Designing a minibinder for a Roadblock/LAMTOR2 domain

A bulky tryptophan on an exposed strand is the most distinctive residue of this site, on a Roadblock/LAMTOR2 domain-containing protein from Ogataea.

Target sequence: MLNSKNISNLLSQVLNPVPEITSSKPFSISLLSTSSKKPLVSCFQNTLEEDTKGDDNDFLNTGITPSDNLRIMSLTSLKAWEQRAKSEYDWLVIRFNSYYIYLYKINDEYLVMLCCDLQYPKVLAIKKLEKLSEAMKDKL

Starting binder, 68 residues: ESLLDKFLKKARKVAEEAKKKGITLTKEVSSSEDEDDPDMEPPTYTLSGEKVSDLELMLALFVLFNDN

Predicted starting complex, target first:
Amino acid sequence: MLNSKNISNLLSQVLNPVPEITSSKPFSISLLSTSSKKPLVSCFQNTLEEDTKGDDNDFLNTGITPSDNLRIMSLTSLKAWEQRAKSEYDWLVIRFNSYYIYLYKINDEYLVMLCCDLQYPKVLAIKKLEKLSEAMKDKL
Amino acid sequence: ESLLDKFLKKARKVAEEAKKKGITLTKEVSSSEDEDDPDMEPPTYTLSGEKVSDLELMLALFVLFNDN
Repeated sequence: MLNSKNISNLLSQVLNPVPEITSSKPFSISLLSTSSKKPLVSCFQNTLEEDTKGDDNDFLNTGITPSDNLRIMSLTSLKAWEQRAKSEYDWLVIRFNSYYIYLYKINDEYLVMLCCDLQYPKVLAIKKLEKLSEAMKDKL
Repeated sequence: ESLLDKFLKKARKVAEEAKKKGITLTKEVSSSEDEDDPDMEPPTYTLSGEKVSDLELMLALFVLFNDN
């Protein structure tokens, strides 16, 4: 029994800042379905000031919105997950110019996608995702 | 025929143009050996390009994986 409000609360806890360790913070976190190939629950950092829908007109200028970016990120992440060399890894990290995408396995049906600054410590991100995975197994 | 097909066609065009600008894909082995099992720690994949935006990089990666 998947309760989206409970899942959203768990996901949003990963976005909480940890100022004792770092001043950087995650941008977003999403629960992805490997079977339906789409995000089921997404949480965004509340103080995002970057609005790409109006300023991203040179690229996919057909009215691209933040939700369209989420769809693109999710599809790319799921493809990368399928291509992880058929290995037994529980997580994968992809670095772009300005941010990381962390992918962490919950089970065969669900994958978590965390997006954060390059300055966000890798160990912290993985520790949070490990704790999230443990908590979500009780809810799935 | 669908809007998804139009999107994919545009995405492939953007990805091809982005590749002409210069995209580097590298596979970085984790610098930490404290896990005691290097086979258990996945590599970090890095996509970069000086004149390529992160959205363009992501689309290029999607097309690369989709076509393979």

The binder's second strand pairs with the target strand running from that tryptophan, W91, to R95, while its second helix lies against target I72, T76 and F96. All structures are computed, and every effect on binding is a model's judgment of the interface, not a measurement. Each design alters the best design so far, and changed residues are always the binder's.

1. What follows from F7→E, D39→W, M58→F and F62→S? F7 in the first helix touches target I72, and loop residue D39 grazes target Y89. In the second helix, M58 sits among target I72, M73, T76, F96 and Y99, and F62 meets target L75, T76 and K79.
Prediction: This design binds far worse, with no reliable pose. Replacing two hydrophobic rings with polar groups may be costly, though no single change can be blamed.

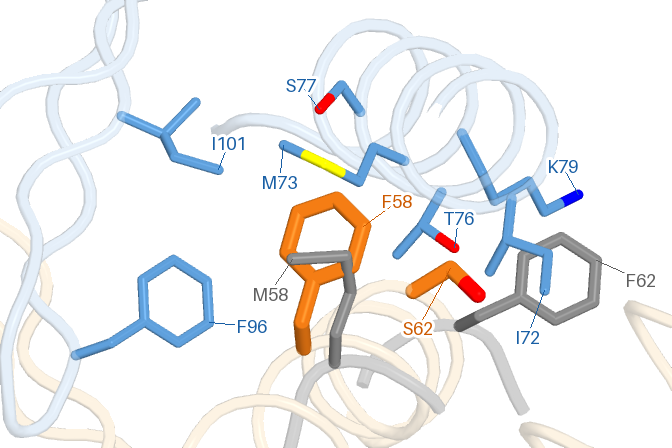
M58→F and F62→S near target I72, T76 and F96, with old side chains gray, new ones orange and target residues blue. Throughout, dashed lines are the polar contacts of just the one model drawn; the discussion ignores those that don't recur across predictions.

2. How do M40→H and F62→L fare? Loop residue M40 brushes target Y89, and F62 covers target L75, T76 and K79.
Prediction: The pair is predicted to bind better and is carried forward. H40 hydrogen-bonds to target Y89, L62 retains target L75 and T76, and binder L3 and F7 reach target R71. Leucine seems sufficient for this patch, though either change could supply the gain.

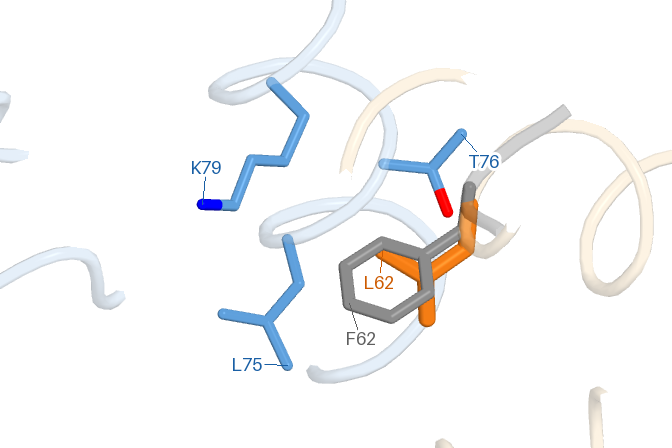
F62→L beside target L75, T76 and K79.

3. What about P42→L and Y45→T in the pairing strand? P42 rests on target Y89 and W91. Y45 touches target L92 and makes backbone hydrogen bonds with target V93 and R95.
Prediction: Binding is far worse, and the model cannot place the binder confidently. Disturbed strand pairing is one possible cause.

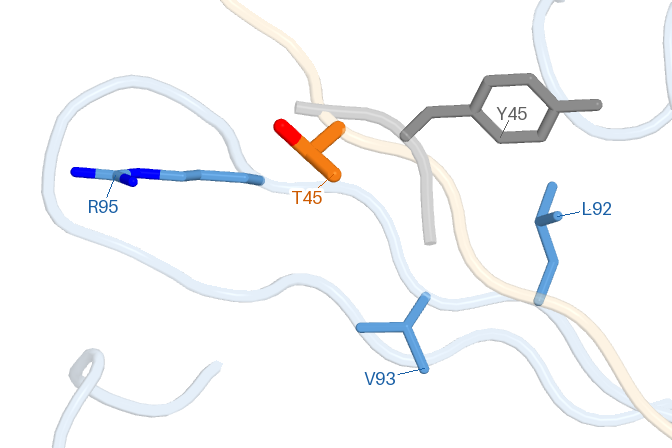
Y45→T beside target L92, V93 and R95.

4. What do L47→I and L55→N do? Strand residue L47 pairs with the target R95 backbone and touches target F96, while helical L55 contacts target I64.
Prediction: Far better binding is expected, making this the best design so far. I47 keeps both contacts, N55 lies against target F59, and binder K10 bonds to the target G63 backbone, although binder M58 leaves target Y99. Isoleucine's preference for strands may help, but the contacts hardly explain so large a gain.

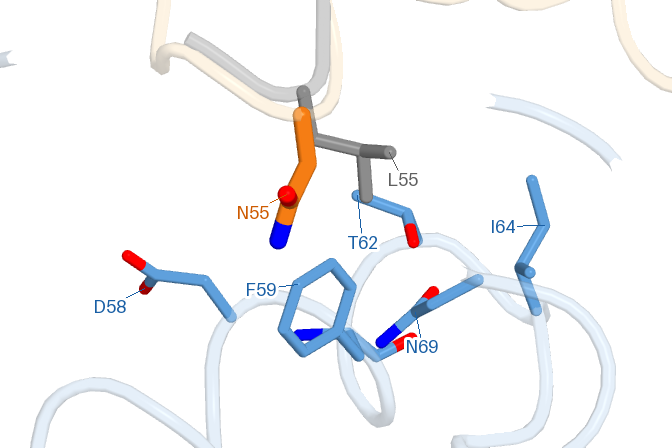
L55→N near target F59, T62 and I64.

5. Where do K10→F, P43→L, I47→V and D54→F lead? Helical K10 touches target G63 and I64, and P43 and I47 pair with the target strand. D54, in the second helix, hydrogen-bonds to target N97 and S98.
Prediction: The design binds far worse and has no trustworthy pose. Phenylalanine cannot supply the side-chain hydrogen bonds of K10 or D54, which may contribute.

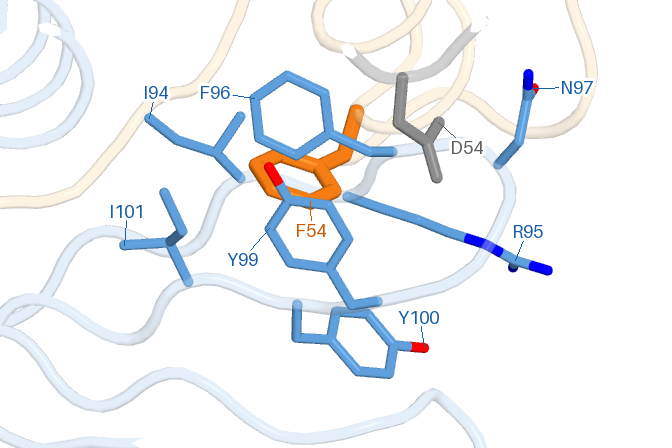
D54→F, laid onto the earlier design's pose, near target F96, N97 and Y99.

6. What is the effect of E35→R and P42→G? Loop residue E35 touches target Y89, and P42 contacts target W91, V93 and I126.
Prediction: Binding stays about the same, so neither is kept. Both new residues make only glancing contact, while binder P43 picks up target W91, perhaps compensating.

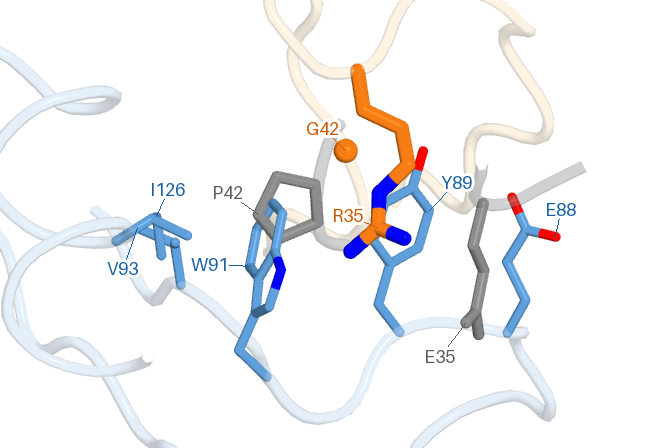
P42→G and E35→R near target Y89, W91 and V93.

7. How does the binder take K10→R, Y45→H, I47→H and F65→H? K10 bonds to target G63, and Y45 and I47 touch target L92 and F96 respectively. F65, late in the second helix, lies on target K79, A80 and Q83.
Prediction: It is expected to bind far worse, with no dependable pose. Three histidines may be too polar for these packing positions.

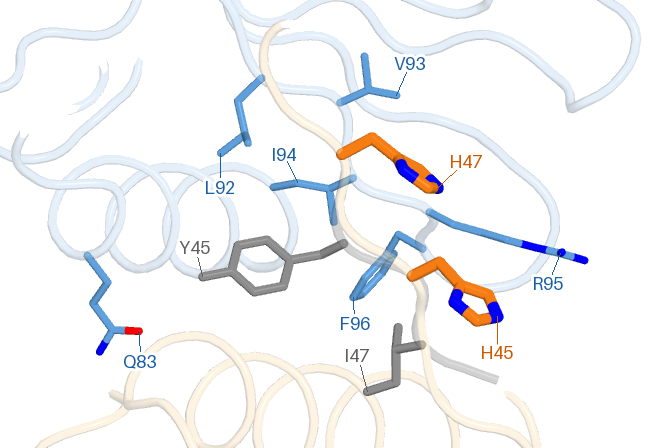
Y45→H and I47→H along target L92 to F96.

8. What happens with F7→Y, E41→R, D54→W and N66→D? F7 contacts target D68, R71, I72 and L75, and D54 bonds to target N97 and S98. Loop residue E41 and helical N66 skim target K122 and K79 respectively.
Prediction: Binding comes out far worse, without a confident placement. A large ring may fit poorly where aspartate meets the target loop, but the other changes cloud the cause.

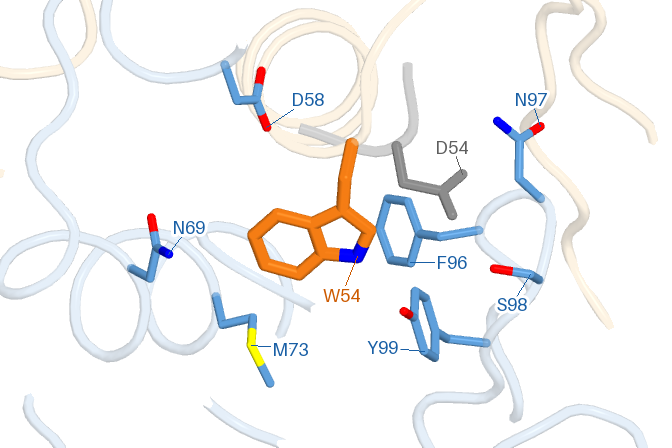
D54→W near target F96, N97, S98 and Y99.

9. What comes of Y45→V and S48→T, both in the strand? Y45 leans on target L92, and S48 has slight contact with target N97.
Prediction: Binding is essentially unchanged, and the changes are dropped. V45 loses target L92 but keeps its backbone bonds, and T48 grazes target F96 and N97. Pairing seems to matter more here than the ring, so losing the ring alone is unlikely to explain design 3.

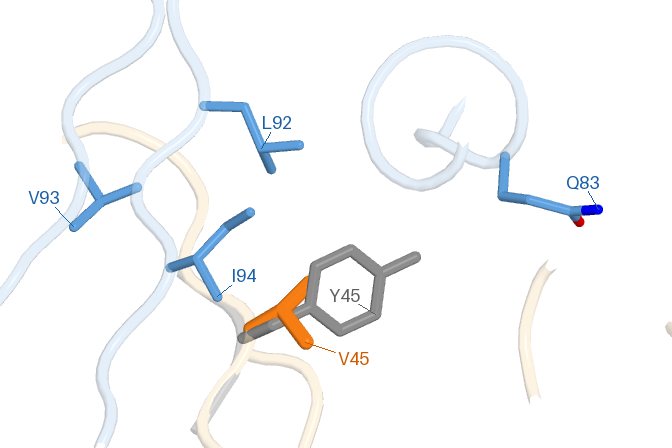
Y45→V beside target L92, V93 and I94.

10. How do P38→L, P42→G, P43→I and L61→A play out? Loop residue P38 has no steady partner. P42 touches target W91, V93 and I126, P43 meets target Y89 and V93, and helical L61 contacts target T76, I94 and F96.
Prediction: The design is predicted to bind better, and all four carry forward. L38 nestles against target W91, I126 and K127, and I43 adds backbone pairing with target W91, while G42 and A61 make little contact. Unlike proline, isoleucine has a backbone NH to donate. Longer pairing and new packing plausibly outweigh the losses.

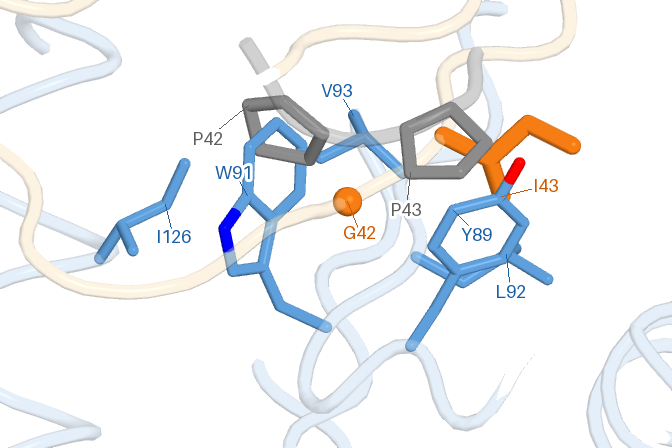
P43→I and P42→G near target Y89, W91 and V93.

11. What results from Y45→M, N55→V, M58→I and N66→D? Y45 touches target L92, N55 meets target F59 and L60, M58 contacts target M73, T76, F96 and Y99, and N66 bonds to target K79.
Prediction: Modelled binding is far worse. Yet M45 retains its contacts, V55 keeps target F59, I58 trades target Y99 for I72, and D66 forms a salt bridge with target K79. The contacts explain little; two beta-branched residues may strain the helix.

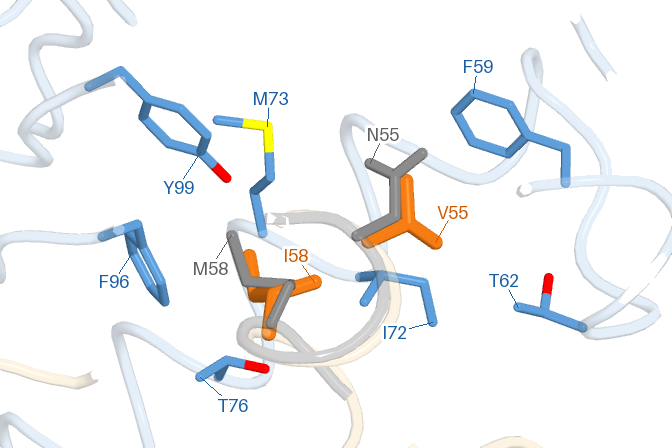
M58→I and N55→V near target F59, I72, T76 and F96.

12. What about D54→M with F65→S? D54 hydrogen-bonds to target N97 and S98, and F65 rests on target K79 and A80.
Prediction: This pair binds far worse. M54 touches target F96 and Y99 but makes none of those hydrogen bonds, and S65 only brushes the target. Both ends of the helix probably lose their hold.

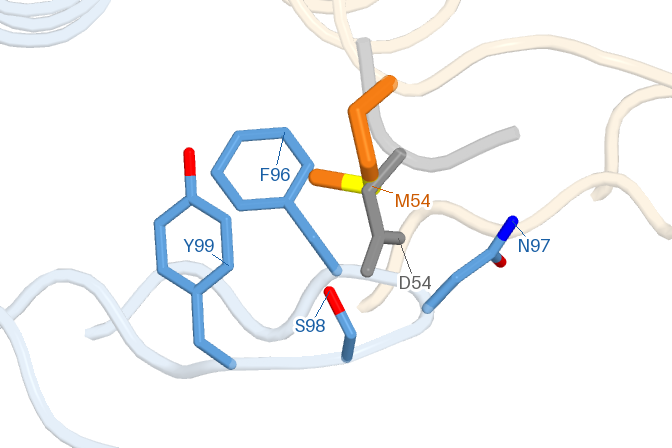
D54→M beside target F96, N97, S98 and Y99.

13. How do S30→Y and E41→P perform? S30, in the first strand, touches target W91. E41 contacts target Y89 and pairs with the target D90 backbone.
Prediction: Binding is comparable, and neither change stays. Y30 adds a hydrogen bond to target K122, while P41 swaps the D90 pairing for a bond to target W91. Gains and losses may cancel.

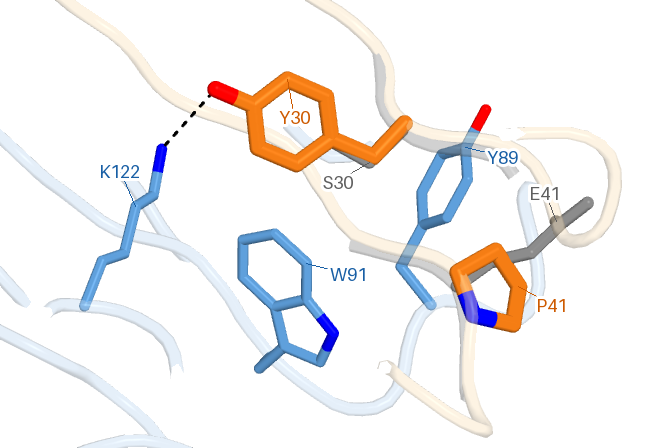
E41→P and S30→Y near target Y89, W91 and K122.

14. What do S48→T and M58→L bring? S48 skims target N97, and M58 sits against target M73, T76, F96 and Y99.
Prediction: No real difference in binding is expected, so both are set aside. T48 touches target F96, and L58 exchanges target Y99 for I72. These contacts resemble those of I58, but leucine suits a helix better, which may explain the tolerance.

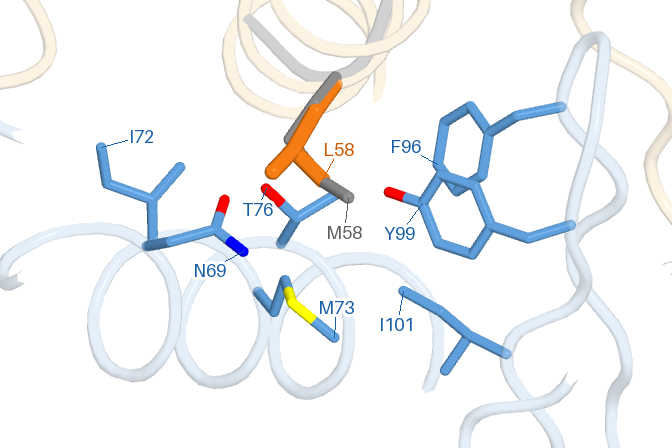
M58→L among target I72, M73, T76 and F96.

15. What follows from the loop changes D37→G and S53→G? The D37 backbone bonds to target K127, and S53 grazes target N97.
Prediction: The design binds about as well and is not adopted. G37 loses its contact, G53 still grazes target N97, and binder L38 leaves target W91 and I126. Binder D39 moves away from the like-charged target E130, possibly offsetting the losses.

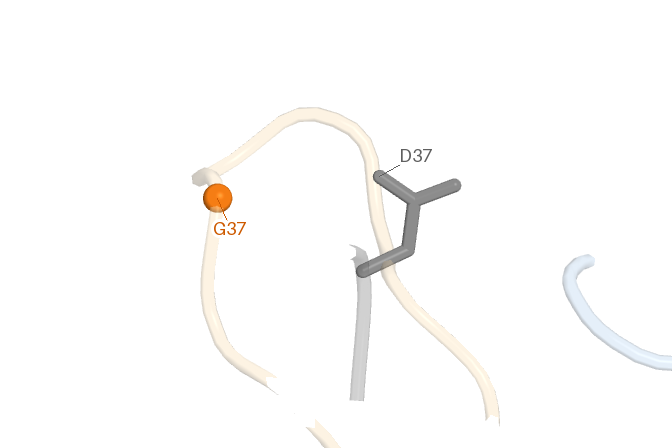
D37→G, with the old binder laid onto the new pose and no target residue close enough to draw.

16. Where do H40→S, D54→E, M58→P and L62→A lead? H40 meets target D90, W91 and E130, and D54 bonds to target N97 and S98. M58 and L62 flank target T76.
Prediction: Far worse binding is predicted. S40 gains bonds to target E130, but E54 loses target N97, P58 loses target M73 and Y99, and A62 loses target L75. Thinner packing and a helix-breaking proline are likely contributors.

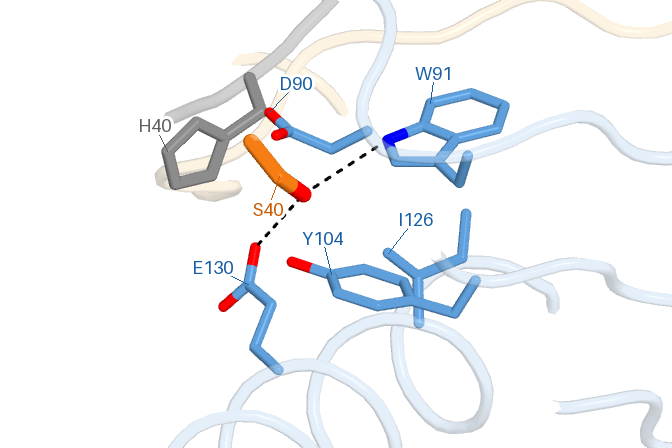
H40→S near target D90, W91 and E130.

Design 10 is the overall best, predicted to bind far better than the start, with a confidently modelled interface. It carries P38→L, M40→H, P42→G, P43→I, L47→I, L55→N, L61→A and F62→L.

Final sequence: ESLLDKFLKKARKVAEEAKKKGITLTKEVSSSEDEDDLDHEGITYTISGEKVSDNELMLAALVLFNDN

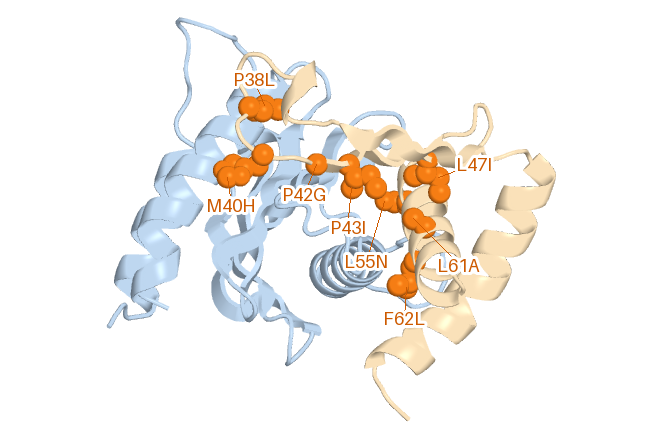
The final complex, with the target pale blue, the binder pale orange and side chains that differ from the start as orange spheres.

For this target, the predictions favor backbone pairing from binder positions 43, 45 and 47 to target W91, V93 and R95. The best design has isoleucine at 43 and 47, while 45 tolerates tyrosine or valine. They also favor hydrophobic cover around target I72 to A80 and F96, from binder F7, methionine or leucine at 58, leucine at 62 and F65. Aspartate at 54 suits the target N97–S98 loop: every design replacing it is predicted to bind far worse, though always with other changes. Binder L38, H40 and N55 arrive in improved designs, but their separate contributions are unknown.

The predictions argue against polar or tiny replacements at 7, 62 and 65, large rings at 54, and proline or beta-branched residues in the middle of the second helix. Extra hydrogen bonds or salt bridges do not reliably improve predicted binding.